A histidine that carries a phosphoryl group between proteins is the landmark of this site on a bacterial HPr family phosphocarrier protein. It sits in a loop beside a largely nonpolar helical surface, which a 93-residue minibinder faces with its second and third helices.

Target sequence: MSKIEKDIVVMNKKGLHARPAVLFVQMADKFDVAVTIAKGEEQINGKSIMALLMLGAQYKTPLRVTIDGEDAQRAADAIEEFFAKQEEDLTP

Starting binder: MSKKDKEKIFYKFFDELEKEILEIIDRAEKKGIDTDKLFAAIDRIFLKYLEKFDELTDELLDDDDEYEELFKKLKKMIAEFEAKLDKYADEAD

The predicted pose of the binder on its target:
Amino acid sequence: MSKIEKDIVVMNKKGLHARPAVLFVQMADKFDVAVTIAKGEEQINGKSIMALLMLGAQYKTPLRVTIDGEDAQRAADAIEEFFAKQEEDLTP
Amino acid sequence: MSKKDKEKIFYKFFDELEKEILEIIDRAEKKGIDTDKLFAAIDRIFLKYLEKFDELTDELLDDDDEYEELFKKLKKMIAEFEAKLDKYADEAD
Repeated sequence: MSKIEKDIVVMNKKGLHARPAVLFVQMADKFDVAVTIAKGEEQINGKSIMALLMLGAQYKTPLRVTIDGEDAQRAADAIEEFFAKQEEDLTP
Repeated sequence: MSKKDKEKIFYKFFDELEKEILEIIDRAEKKGIDTDKLFAAIDRIFLKYLEKFDELTDELLDDDDEYEELFKKLKKMIAEFEAKLDKYADEAD
């Protein structure tokens, strides 16, 4: 099992609203990992849609993402790519 | 589609979402609450309804202000149920 930490900036100009939040959770669910997202001192389960929406990450918000599990590197790559995209570039 | 028709669709959406969550809470109360399992079940219901929310708003809304109003209501529901779940976690000590 491996643990990866990534410093990521939200590059979707609309932030983590309903559509990107749903797509993120659906993507993260594909990997057998635990995903923790920290915004400042607030830390949440990245596979929880409720927690993700209440985190309220806006454009250019810095996040620390911790990925722990068997698929950690694949998940980290996918997560990093996800946060680099604009809304119109997000696909199911 | 008229404004009245759109309002009816979203009223039904929120009514159904609330009903599903309350039913799963009722079932958990009758069978003994496992707060982690209850949170996970409610979270999956919200995931399902947020996918529907994205589809409905994409199809029916032309105005960012309409979207933001409905999204704020959705977040208020999330906050209300998170508070309820916290009370169960406290009682499970």

All structures here are computed, as is every verdict on whether a change strengthens, weakens or preserves binding; nothing is measured. Each mutant is built on the running best and compared with it, and changes always refer to binder residues.

The first mutant is L50Q, and its predicted effect is strongly unfavorable for binding. Binder L50, on helix 2, rests against target I49 and L53, while the glutamine version has no reliable modelled placement. A polar amide probably cannot repay the cost of shedding water between these aliphatic side chains. The starting design stays.

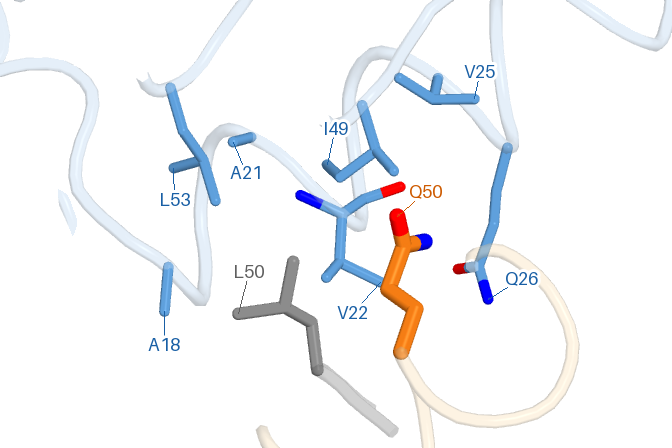
L50Q laid onto the earlier pose near target V22, I49 and L53, with the old side chain gray, the new one orange and target residues blue. The close-ups each come from a single predicted structure, whose polar contacts are dashed; the text follows the consensus of the predictions, so the two can differ.

Relative to the running best, L47Y with E51G and F53Y seems, in the model, to strongly disfavor complex formation. On helix 2, binder L47 meets target V22, V25 and I49, E51 grazes target V22 and Q26, and F53 covers target A18. The mutant finds no dependable fit and is dropped. Tyrosines may be too bulky or polar here, and glycine may loosen the helix, but these effects cannot be separated.

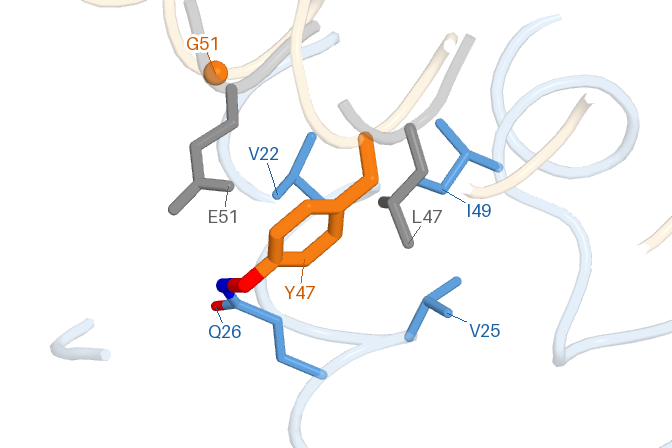
L47Y and E51G beside target V22, V25, Q26 and I49.

For the mutant combining F46L, L50P and K75Q, predicted affinity declines sharply. Binder F46 lies against target M50, L50 against target I49 and L53, and K75, on helix 3, against target M54. No convincing complex forms, and the changes are discarded. A mid-helix proline is a plausible culprit, since it breaks backbone hydrogen bonding while removing the leucine.

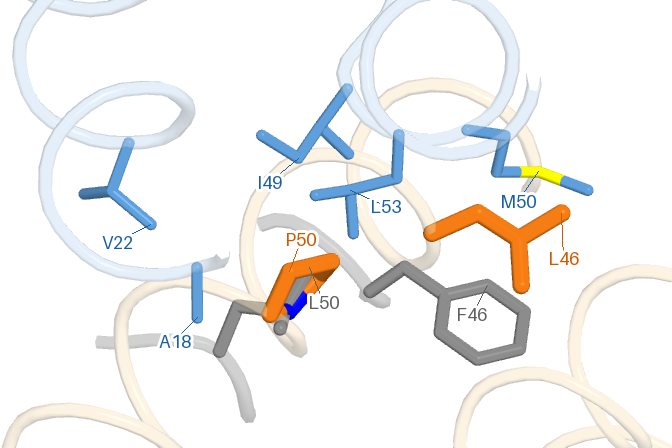
L50P and F46L laid onto the earlier pose near target I49, M50 and L53.

L47W, F71E and K75W together are computed to be very unfavorable for binding. Tryptophans replace the binder residues facing target V22, V25, I49 and M54, and glutamate replaces a helix 3 ring that touches target H17, A18 and L53. Crowding is possible, but with the placement uncertain, no single change can be blamed. The starting design remains the running best.

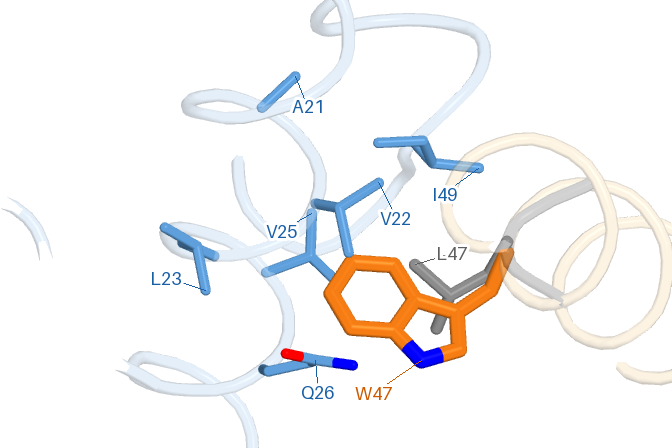
L47W laid onto the earlier pose near target V22, V25 and I49.

Relative to the running best, T35P is predicted to favor complex formation, and it is carried forward. Neither threonine nor proline makes lasting contact with the target, so the contacts do not explain the gain. The position is near the start of helix 2, where proline is often tolerated and might steady the backbone.

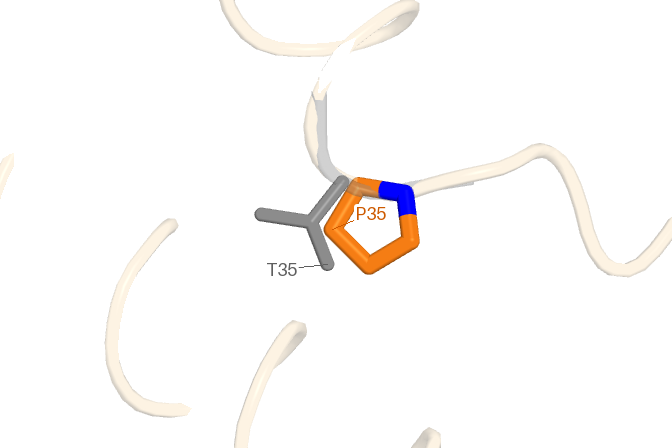
T35P, with no target residue near enough to draw.

For the K75L mutant, predicted affinity declines, and the change is not kept. The lysine lies along target M54, whereas the leucine meets target L53, and binder I78 loses its own contact with L53. The leucine appears to rearrange the packing without adding to it.

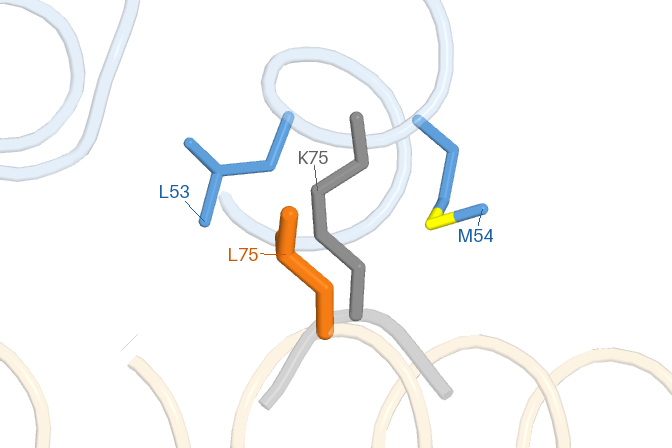
K75L beside target L53 and M54.

The combination of F46V, Y67H and K75L has a strongly unfavorable predicted effect on binding and is set aside. Before the changes, binder F46 touches target M50, and Y67, on helix 3, leans on target H17 and hydrogen-bonds to the backbone of target A18. Afterward the model cannot settle on a placement. Shrinking both aromatic residues may compound the cost of K75L.

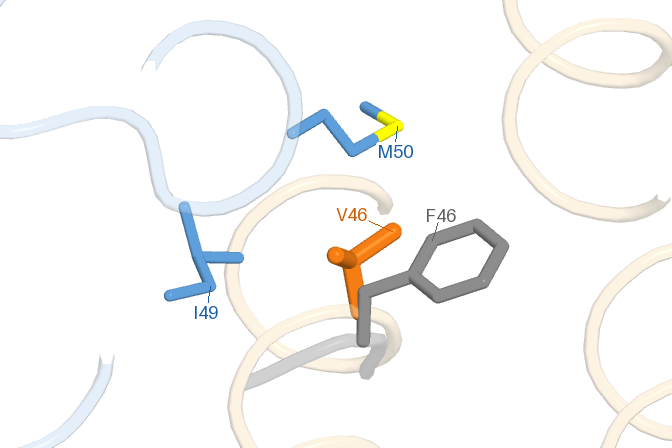
F46V laid onto the earlier pose near target I49 and M50.

Relative to the running best, D43W is predicted to disfavor complex formation severely. Binder D43, on helix 2, hydrogen-bonds to target S48 and the backbone of target I49 and M50. A small carboxylate suits the exposed backbone NH groups at the start of a helix, and a bulky indole cannot accept those bonds. This probably explains why the mutant has no credible docked structure. The aspartate stays.

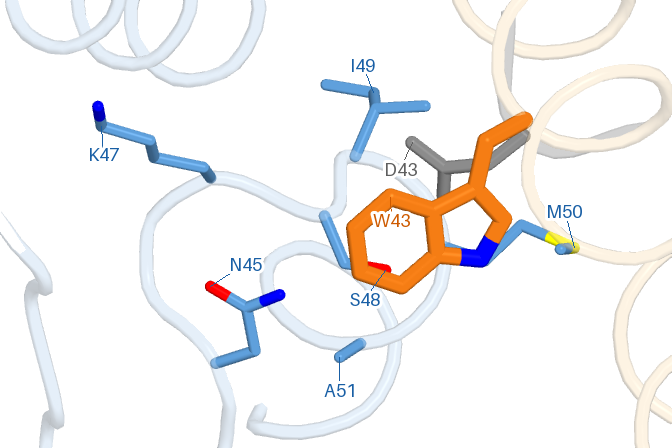
D43W laid onto the earlier pose near target S48, I49 and M50.

For the mutant with F39Y, I42V and D54N, all on helix 2, predicted affinity improves, and it becomes the running best. Binder Y39 keeps the phenylalanine's contact with target M50 and adds a hydrogen bond to target S48. Binder V42 still reaches M50. Binder N54 gives up the aspartate's salt bridge with target R19 but nestles against target A18 and R19, hydrogen-bonding to their backbone. The new hydrogen bonds may account for the gain, though no change is tested alone.

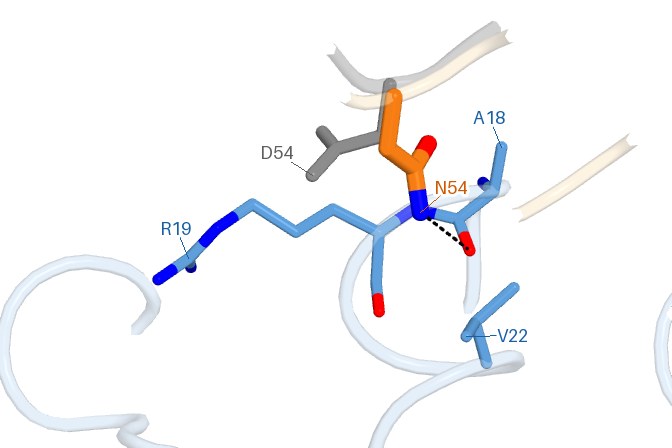
D54N beside target A18, R19 and V22.

The change K12A is computed to be about neutral for binding and is not adopted. This helix 1 position has no persistent target contact with either side chain, consistent with the lack of effect.

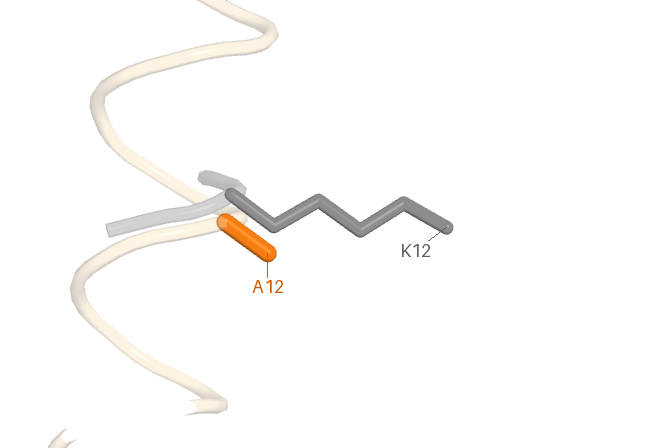
K12A, with no target residue near enough to draw.

Relative to the running best, F71S with I78R and L85F seems, in the model, to strongly disfavor complex formation. On helix 3, binder F71 meets target H17, A18 and L53, I78 sits among target M50, L53 and M54, and L85 only brushes M50. The mutant has no trustworthy placement and is dropped. Putting arginine's charge into the nonpolar cluster is a likely cost, although the other changes may contribute.

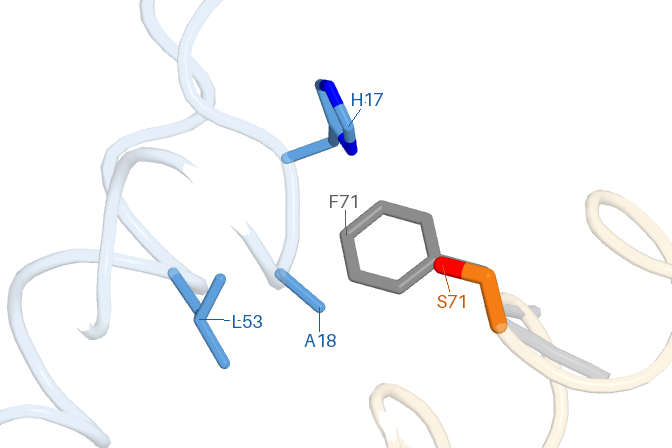
F71S laid onto the earlier pose near target H17, A18 and L53.

For the mutant with E55K, K75L and E82M, predicted affinity holds roughly steady, so the running best stands. Binder position 55 has no stable target contact either way, and L75 again trades target M54 for L53. On helix 3, binder M82 settles against target M50 and M54, which the glutamate only skims, and binder A79 gains contact with target M54. This extra packing may offset the penalty seen for K75L alone.

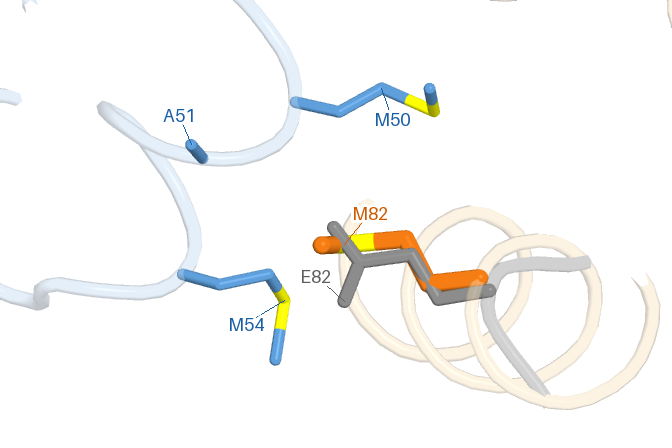
E82M beside target M50, A51 and M54.

A40N, F71E and E82M together have a favorable predicted effect on binding, and all are carried forward. Binder position 40 makes no lasting target contact before or after. Binder E71 loses the ring's contact with target L53, but stays against target H17 and A18 and hydrogen-bonds to the A18 backbone. Binder M82 lies against target M50, and binder R44 picks up a hydrogen bond to the backbone of target K47. The credit cannot be divided. F71E also appears in the earlier mutant with two tryptophans, so that loss does not show that glutamate is unsuitable here.

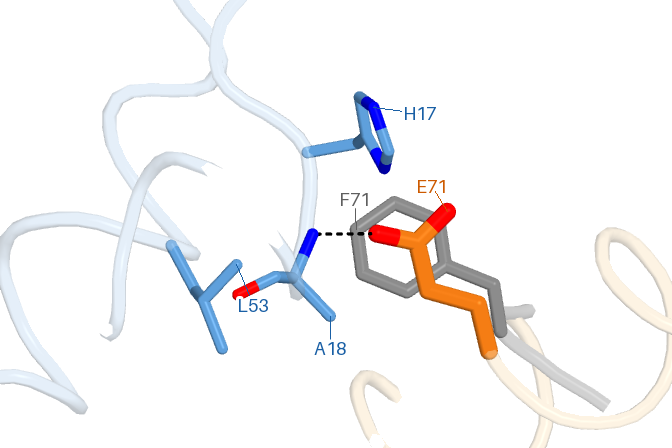
F71E beside target H17, A18 and L53.

Relative to the running best, A79W is predicted to leave complex formation essentially unaffected, and it is not kept. The alanine, on helix 3, scarcely reaches target M54. The tryptophan lies against it, and binder K75 gains contact with it too. More coverage of this methionine apparently adds little.

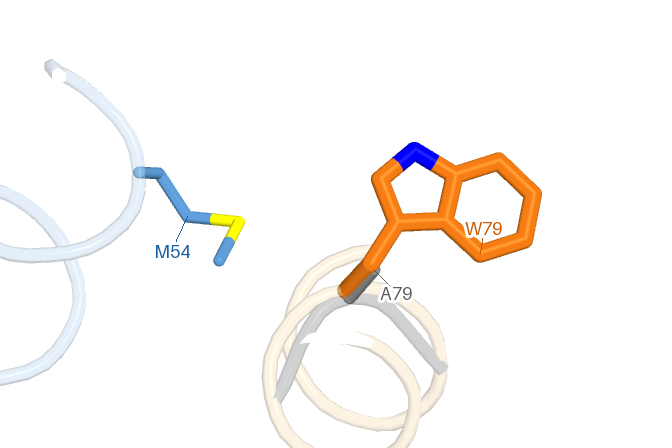
A79W beside target M54.

For the mutant with R44Q, F46Y and L47I, predicted affinity declines, and the running best is retained. Binder Q44 loses the arginine's salt bridge with target D29 and its hydrogen bond to the target K47 backbone. Binder Y46 still meets target M50, while I47 keeps target I49 but loses V25. Binder N54 also loses its bond to the target A18 backbone. Helix 2 seems less firmly seated, though the responsible change is not isolated.

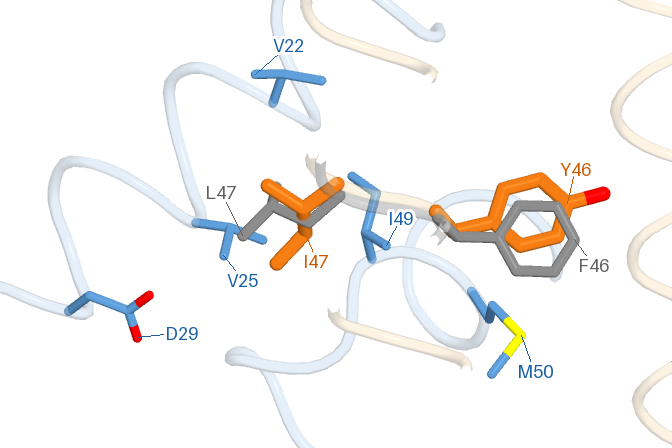
L47I and F46Y beside target V22, V25, D29, I49 and M50.

The change N54M is computed to be about neutral for binding and is not adopted. The binder's asparagine hydrogen-bonds to the backbone of target A18 and touches target R19, whereas the methionine stretches across target R19, V22 and L23. Nonpolar contact seems to compensate for the lost bond.

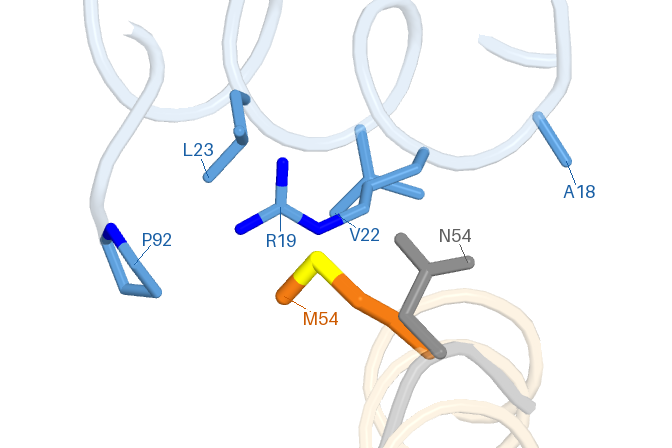
N54M beside target A18, R19, V22 and L23.

The best design overall carries T35P, F39Y, A40N, I42V, D54N, F71E and E82M. It is predicted to bind far better than the start, with a confidently modelled interface.

Final binder: MSKKDKEKIFYKFFDELEKEILEIIDRAEKKGIDPDKLYNAVDRIFLKYLEKFNELTDELLDDDDEYEELEKKLKKMIAEFMAKLDKYADEAD

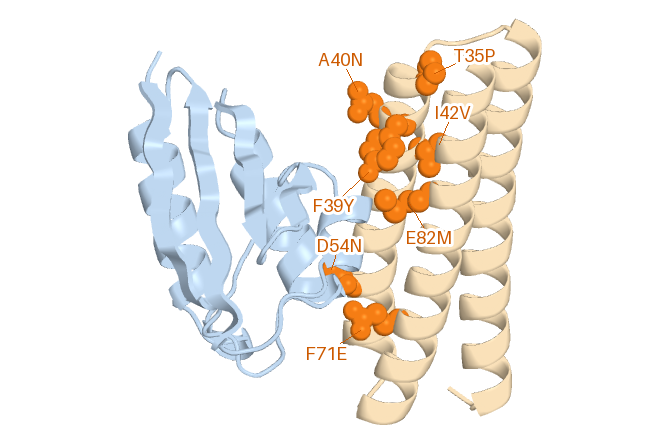
The final complex, with the target pale blue, the binder pale orange and side chains that differ from the start as orange spheres.

The predictions favor a nonpolar center on this target. Binder Y39, V42, F46, I78 and M82 surround target M50, with I78 also reaching target L53 and M54. Binder L47 and L50 cover target V25, I49 and L53, and F53 covers target A18.

Around that center, the predictions favor well-placed polar groups. Binder D43 supplies a small acceptor for target S48 and the I49 and M50 backbone, and the Y39 hydroxyl also bonds to S48. Binder R44 and D58 pair with target D29 and R19, and E51 hydrogen-bonds to target Q26. Binder Y67 and E71 meet target H17, with E71 and N54 bonding to the target A18 backbone, although methionine serves about as well at binder position 54.

The clearest changes to avoid in the binder are glutamine at 50, tryptophan at 43 and, less severely, leucine on its own at 75. Large aromatics at 47, proline at 50, smaller residues at 46 or 67, arginine at 78 and loss of R44 are also suspect, but the evidence against them comes only from combined changes.